The target was prophage CP4-57 regulatory protein (AlpA) from Halomonas.

Target sequence: MADPTRAATTGGNDTTAPEKQSASNAWHAWLSVKQLASRYGAHEATIWRWSREGRFVQPVKLAGNLTRWSLSDVESWEQAQREASA

Starting nanobody, numbered sequentially along the chain: QVQLQESGGGLVQAGGSLRLSCTTSGFTSSIKLISWFRQAPGEEREFVGAIIVRFGNTYYADSVKGRFTISRDNAKNTFYLQMNSLKTEDTAVYYCAAWEIDSPLGRRTHYWGQGTQVTVSS

Co-folded model of the target and the binder:
Amino acid sequence: MADPTRAATTGGNDTTAPEKQSASNAWHAWLSVKQLASRYGAHEATIWRWSREGRFVQPVKLAGNLTRWSLSDVESWEQAQREASA
Amino acid sequence: QVQLQESGGGLVQAGGSLRLSCTTSGFTSSIKLISWFRQAPGEEREFVGAIIVRFGNTYYADSVKGRFTISRDNAKNTFYLQMNSLKTEDTAVYYCAAWEIDSPLGRRTHYWGQGTQVTVSS
Repeated sequence: MADPTRAATTGGNDTTAPEKQSASNAWHAWLSVKQLASRYGAHEATIWRWSREGRFVQPVKLAGNLTRWSLSDVESWEQAQREASA
Repeated sequence: QVQLQESGGGLVQAGGSLRLSCTTSGFTSSIKLISWFRQAPGEEREFVGAIIVRFGNTYYADSVKGRFTISRDNAKNTFYLQMNSLKTEDTAVYYCAAWEIDSPLGRRTHYWGQGTQVTVSS
């Protein structure tokens, strides 16, 4: 099973898994505010506030005015928290 | 592959300042987090601070907060640790480390530099 990366050459490099450069880009997983609230056991308002205040990952506005968070960005933030808590 | 090279260490008097550099090379597009750690002889490695590469958010250990600052140059292949108001307790080998995070593959790879010695004399 080949990844058609050649067809998505422009899409994957900057936002790093941006978004929608191939069918497998769905696996970069965009998280909704609802999914993040569930992930952290917090209210959705908390997720919005964290992002607005610059304390958390900034969301990305996708086509159709969808606002989502990149999973890899969320994971980088989580790793920073783990390191800081040690 | 990804390589990290620290520089800028040396001997400095207490109260002084020093700037460390971490130069990255290789295929660095997947690097998501750059962290600084330090280790004094006979002690466990200690977190100093980190920067999230894409957004520039920084985090610091309480012991260095307000004194140390992480930044990045405009070329984006070098990260700095500016250390001000140095204390003898800051004496250690300082390491930069990088996390490559590829969520779709479930892959997390951590790269380390070789370290640079900082010695703070009273």

All structures and binding changes described here were computed, not measured.

The first mutant, N57Y, was predicted to bind more strongly than the starting nanobody. In the binder's CDR2 loop, N57 had hydrogen-bonded to the backbone of target G54. With the pose shifted, tyrosine rested against target G54 and F56 and hydrogen-bonded to Q58 and the F56 backbone. A ring bearing a hydroxyl probably suited this target loop by supplying both surface and polarity. This mutant became the parent.

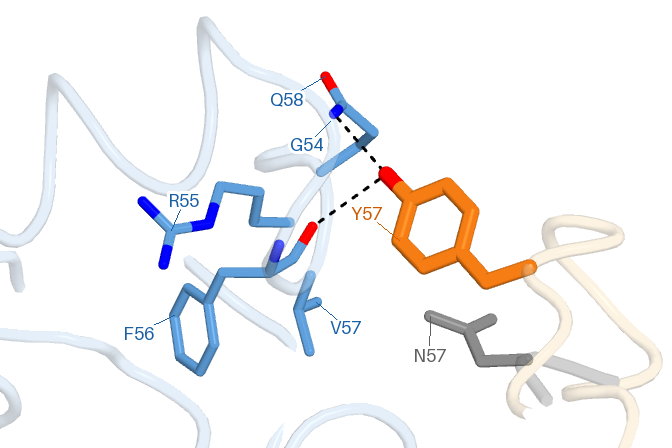
N57Y near target G54, F56 and Q58, with the old side chain gray, the new one orange and target residues blue. In every panel, a dashed line is a polar contact in that particular model; only those that persist from model to model count as bonds in the text.

A50K, also in CDR2, was predicted to destabilize the complex severely. Alanine had only grazed target E83, and the lysine mutant had no reliable bound arrangement. Although lysine can pair with glutamate, there may have been too little room for its long side chain.

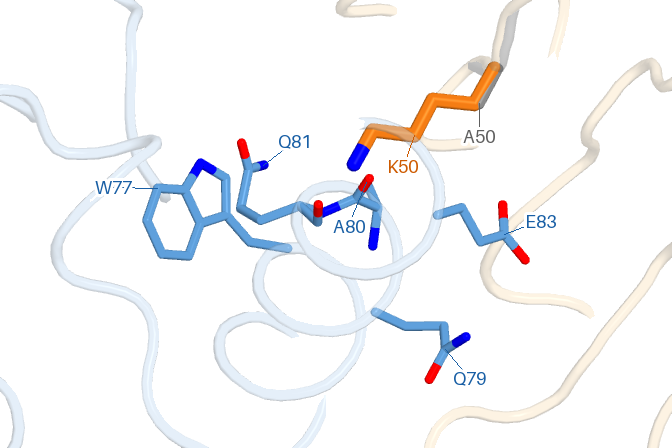
A50K overlaid on the parent's pose, near target Q79, A80 and E83.

With Y59A, predicted binding was far weaker. The parent's CDR2 tyrosine lay against A80 in the target helix, and without the ring the binder could not be placed with confidence. A target residue as small as alanine may need a broad partner to cover it.

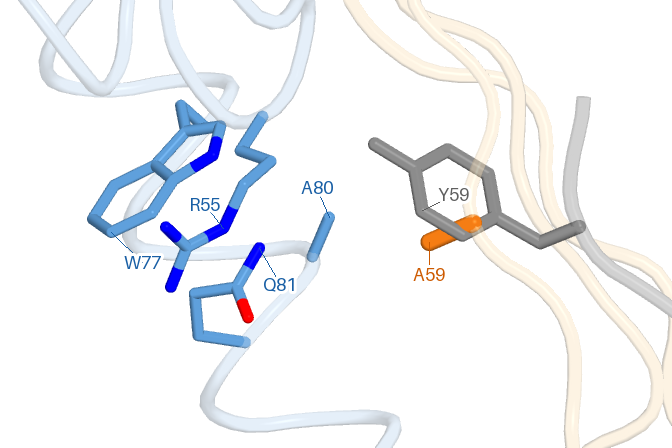
Y59A beside target W77, A80 and Q81.

The modelled interface deteriorated sharply with Y57D/I101W/L105R. In the parent, Y57 held the target loop, while in CDR3, I101 met target E75 and S76, and L105 skimmed target Q21 to A23. No dependable pose emerged. Losing the ring at 57 or crowding the helix with tryptophan could each have contributed, but the mutations could not be judged separately.

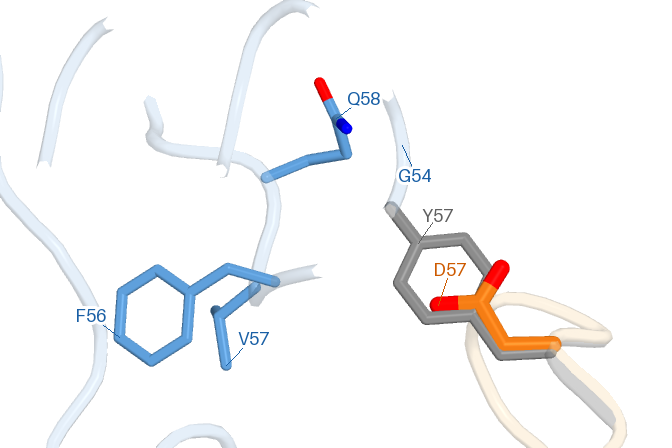
Y57D superimposed on the parent's pose, with target G54, F56 and Q58.

F55N was predicted to diminish binding greatly. The CDR2 phenylalanine had bridged target V57, Q58 and D73, whereas asparagine hardly reached D73. The binder shifted, and its Y57 lost contact with target G54 and the hydrogen bond to the F56 backbone. New packing elsewhere, including binder Y59 against target W77, did not compensate. The phenyl ring therefore seemed to help seat its neighbours too.

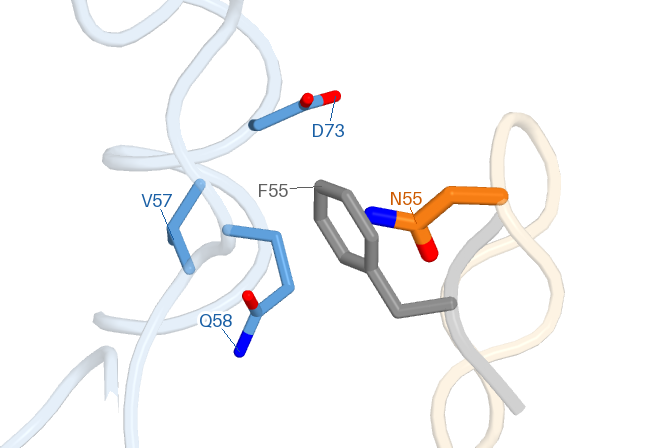
F55N with target V57, Q58 and D73.

Y57S/Y59N/R108N gave much weaker predicted binding. It replaced the tyrosines facing the target loop and A80, along with a CDR3 arginine that hydrogen-bonded to target Q79 but lay near the like-charged R82. The mutant had no convincing pose. Any relief of repulsion was presumably outweighed by the lost contacts.

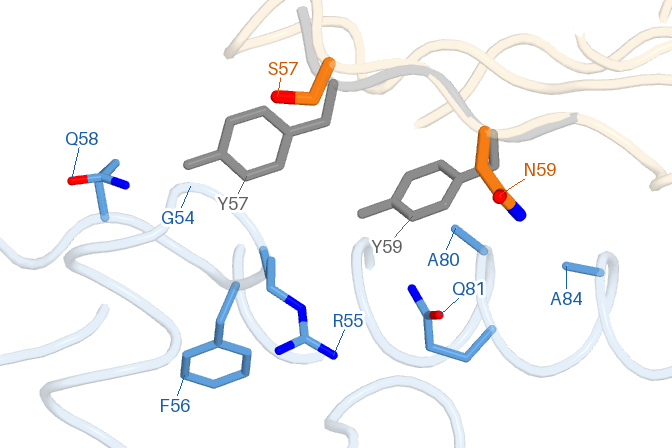
Y57S and Y59N overlaid on the parent's pose, near target F56, Q58 and A80.

Y59D was predicted to destabilize the complex greatly. Tyrosine's packing against target A80 gave way to an uncertain placement of the whole binder. Since alanine had fared similarly, the missing ring was a simpler explanation than the added negative charge.

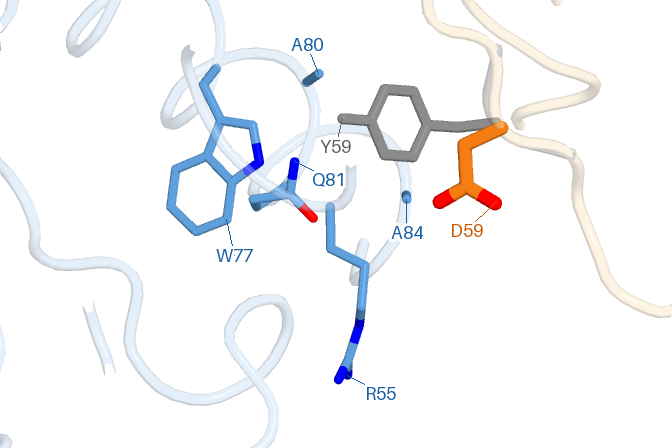
Y59D set on the parent's pose, beside target W77, A80 and Q81.

For I52S, the modelled interface deteriorated badly. This CDR2 isoleucine had nestled against target W77 and A80, and serine left no trustworthy pose. A small polar side chain was probably a poor cover for this nonpolar patch.

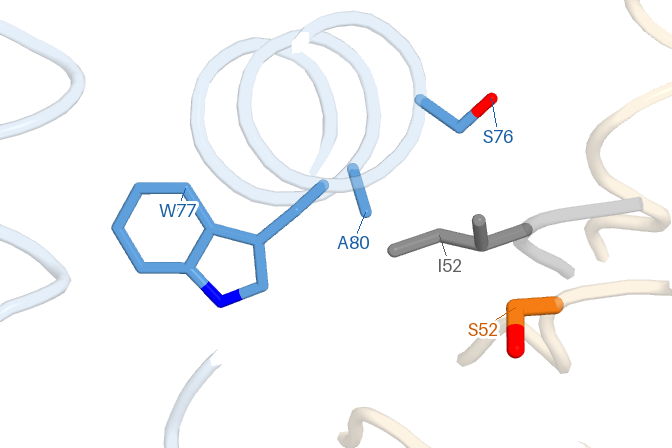
I52S facing target S76, W77 and A80.

Predicted binding fell steeply with K32F/Y57H/R108D. In the parent, K32 in CDR1 touched target S76, Y57 engaged the target loop, and R108 hydrogen-bonded to target Q79. The mutant could not be reliably positioned. Histidine's shorter reach or an aspartate near the helix's acidic residues might have mattered, though neither was tested alone.

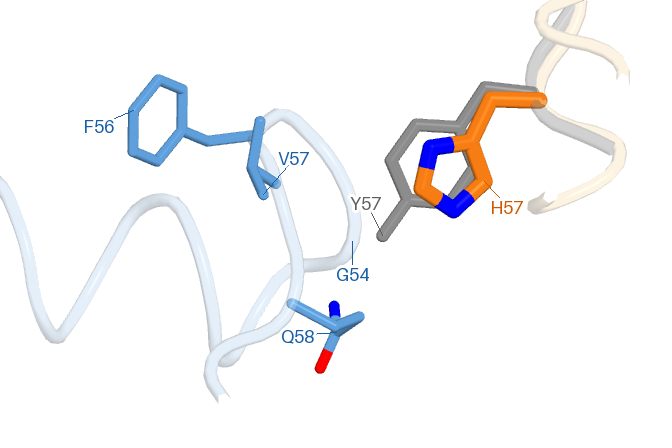
Y57H overlaid on the parent's pose, with target G54, F56 and Q58.

W99L, in CDR3, was predicted to diminish binding. Leucine kept tryptophan's packing against target Q79 but could not replace the hydrogen bond to E83, having no side-chain donor. The pose also moved, separating binder S103 from target L71. In this parent, tryptophan's ring NH appeared to be useful.

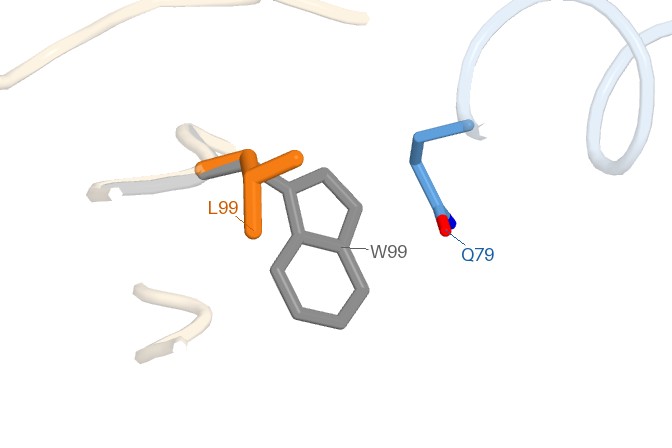
W99L beside target Q79, with the parent superimposed on the new pose.

Y57T made predicted binding far weaker. Threonine has a hydroxyl but was probably too short to reproduce tyrosine's contacts with target G54, F56 and Q58, and no clear pose resulted. The contacts did not explain why the original asparagine had supported a pose when threonine could not.

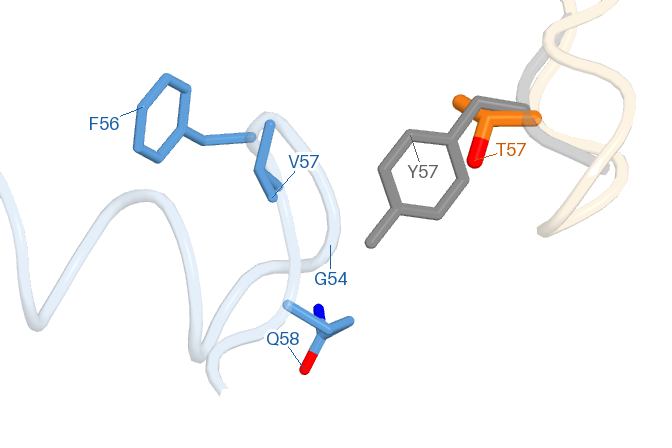
Y57T placed on the parent's pose, near target G54, F56 and Q58.

The modelled interface deteriorated with W99Y. Like leucine, tyrosine stayed against target Q79 but lacked the hydrogen bond to E83. As the binder shifted, its S103 lost both packing against target L71 and a hydrogen bond to E75. An aromatic ring alone was apparently no substitute for tryptophan's geometry.

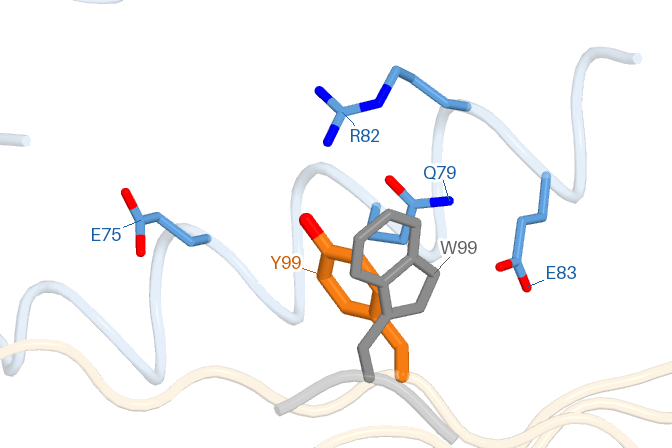
W99Y among target E75, Q79, R82 and E83.

I52L was predicted to stabilize the complex. Leucine retained the contact with target W77 and exchanged A80 for S76. In the adjusted pose, binder W99 gained packing against target E75 and S76 and gave up its hydrogen bond to E83, while binder I101 moved from E75 and S76 to S72. Branching farther from the backbone may have let the side chain fit the helix better. This mutant, carrying I52L/N57Y, became the parent.

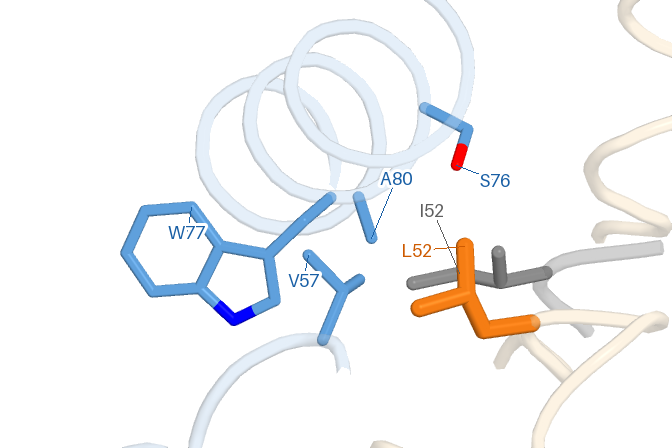
I52L next to target S76, W77 and A80.

L33N/R54Y/R108K was predicted to diminish binding drastically. L33 in CDR1 had leaned on target Q79 and A80, while R54 in CDR2 and R108 formed salt bridges with target D73 and E75, respectively. No credible pose remained. Lost nonpolar packing and lost charge pairing were both plausible causes, but their shares were unknown.

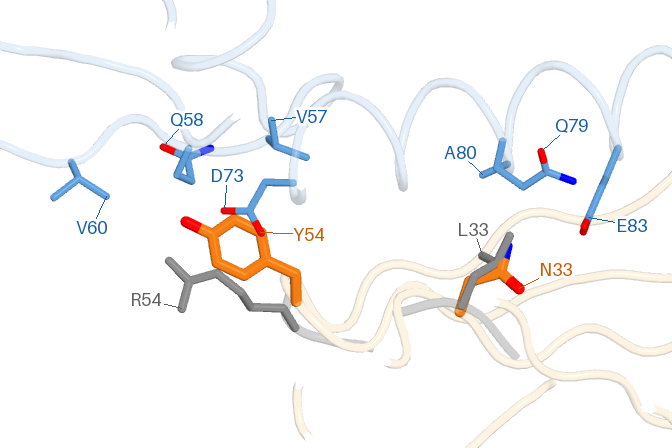
L33N and R54Y overlaid on the parent's pose, with target D73, Q79 and A80.

I101T left predicted binding essentially unchanged. Despite a shift in pose, threonine touched target S72 as isoleucine had, suggesting that this contact did not require a wholly nonpolar side chain. The parent was retained.

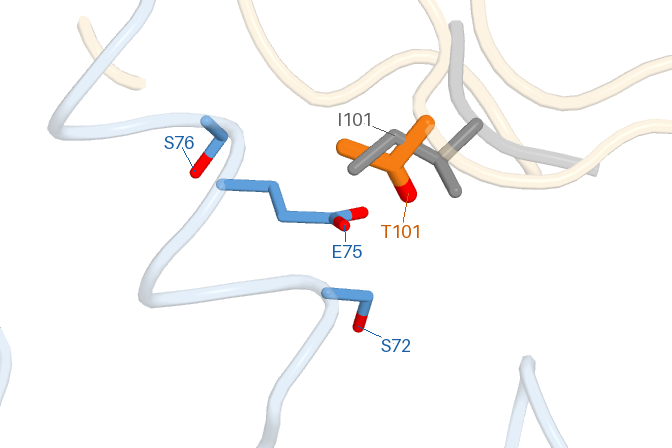
I101T near target S72, E75 and S76, with the parent laid over the new pose.

With W99Q, the modelled interface deteriorated greatly. Tryptophan now spanned target E75, S76 and Q79, and glutamine produced no reliable pose. Because glutamine can also donate a hydrogen bond, the result pointed to a need for nonpolar bulk here.

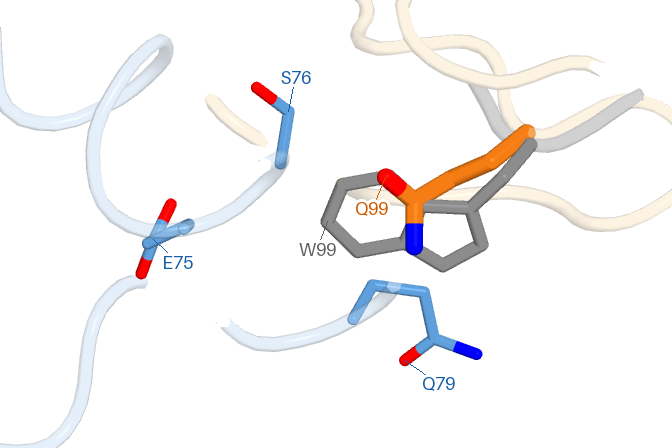
W99Q superimposed on the parent's pose, beside target E75, S76 and Q79.

W99L/P104A/H110Y, all in CDR3, was predicted to boost binding. L99 lay against target S76 and Q79, while position 104 made no consistent target contact before or after. H110 had hydrogen-bonded to target Q79 and E83; tyrosine kept a bond to E83 and added packing against A7. The pose shifted, giving binder K32 a hydrogen bond to target S72 and a salt bridge with D73, but bringing binder R108 near target R82.

Leucine at 99 may have cost less than before because this parent's tryptophan no longer bonded to target E83. Still, no single mutation could be credited. All three were carried into the new parent.

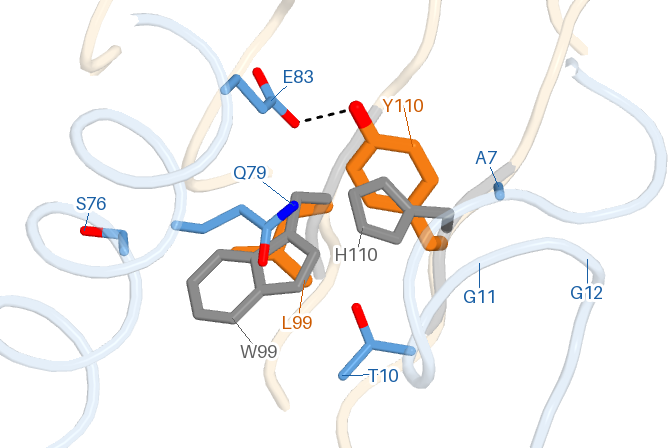
W99L and H110Y near target A7, S76, Q79 and E83, with the parent overlaid on the new pose.

The reversion L52I weakened predicted binding. Isoleucine kept target W77 but returned from S76 to A80. Binder K32 also lost its packing against target S76, and a new hydrogen bond from binder Y59 to target Q81 did not make up the difference. Leucine was thus favored in both backgrounds, perhaps for how it seated the binder over S76.

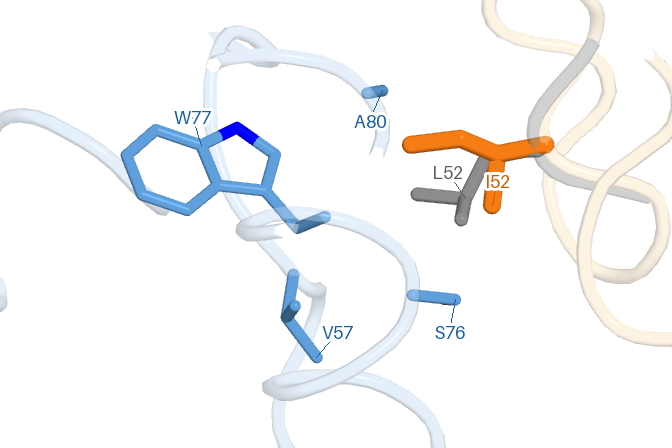
L52I alongside target S76, W77 and A80.

S35D was predicted to destabilize the complex severely. The CDR1 serine had hydrogen-bonded to target E83, and the aspartate mutant had no well-defined pose. Replacing a hydroxyl with a carboxylate probably turned that attraction into repulsion.

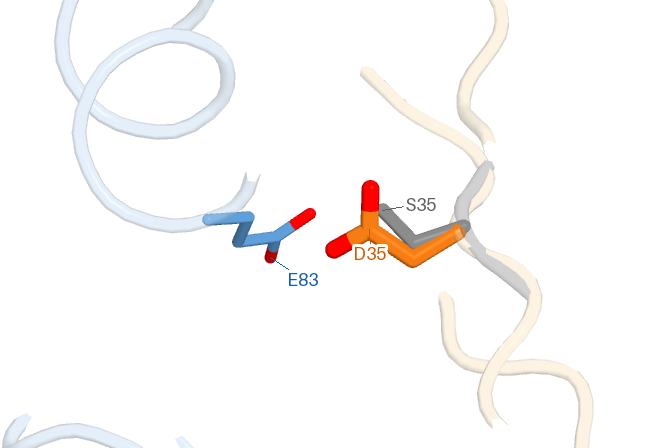
S35D overlaid on the parent's pose, next to target E83.

The best design overall carried I52L/N57Y/W99L/P104A/H110Y. Its interface was confidently modelled, and its predicted binding was far stronger than that of the starting nanobody.

Final sequence: QVQLQESGGGLVQAGGSLRLSCTTSGFTSSIKLISWFRQAPGEEREFVGAILVRFGYTYYADSVKGRFTISRDNAKNTFYLQMNSLKTEDTAVYYCAALEIDSALGRRTYYWGQGTQVTVSS

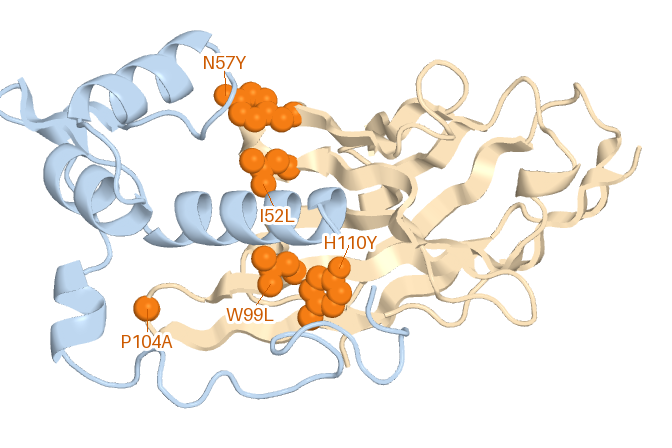
The whole final complex, with the target pale blue, the binder pale orange and side chains that differ from the start as orange spheres.

Taken together, the predictions favored a binder that covered the target helix from S72 to A84 and the adjoining loop from G54 to Q58. CDR2 carried much of this interface through aromatic rings: Y57 on the loop, F55 between loop and helix, and Y59 over target A80. Binder position 52 called for a nonpolar side chain against target S76 and W77, preferably leucine. Position 99 also favored nonpolar bulk, with leucine doing well only in combination with other mutations, while position 101 accepted either isoleucine or threonine.

Around that packing, the favored design met the target's acidic residues with complementary partners: binder K32 and R54 paired with D73, and binder S35 and Y110 hydrogen-bonded to E83. Binder L33, F37 and F47 covered the far end of the helix, although none was tested alone. The predictions argued against replacing the CDR2 rings with small or polar residues, putting serine at 52 or glutamine at 99, lengthening A50 to lysine, or placing a negative charge at 35, opposite target E83.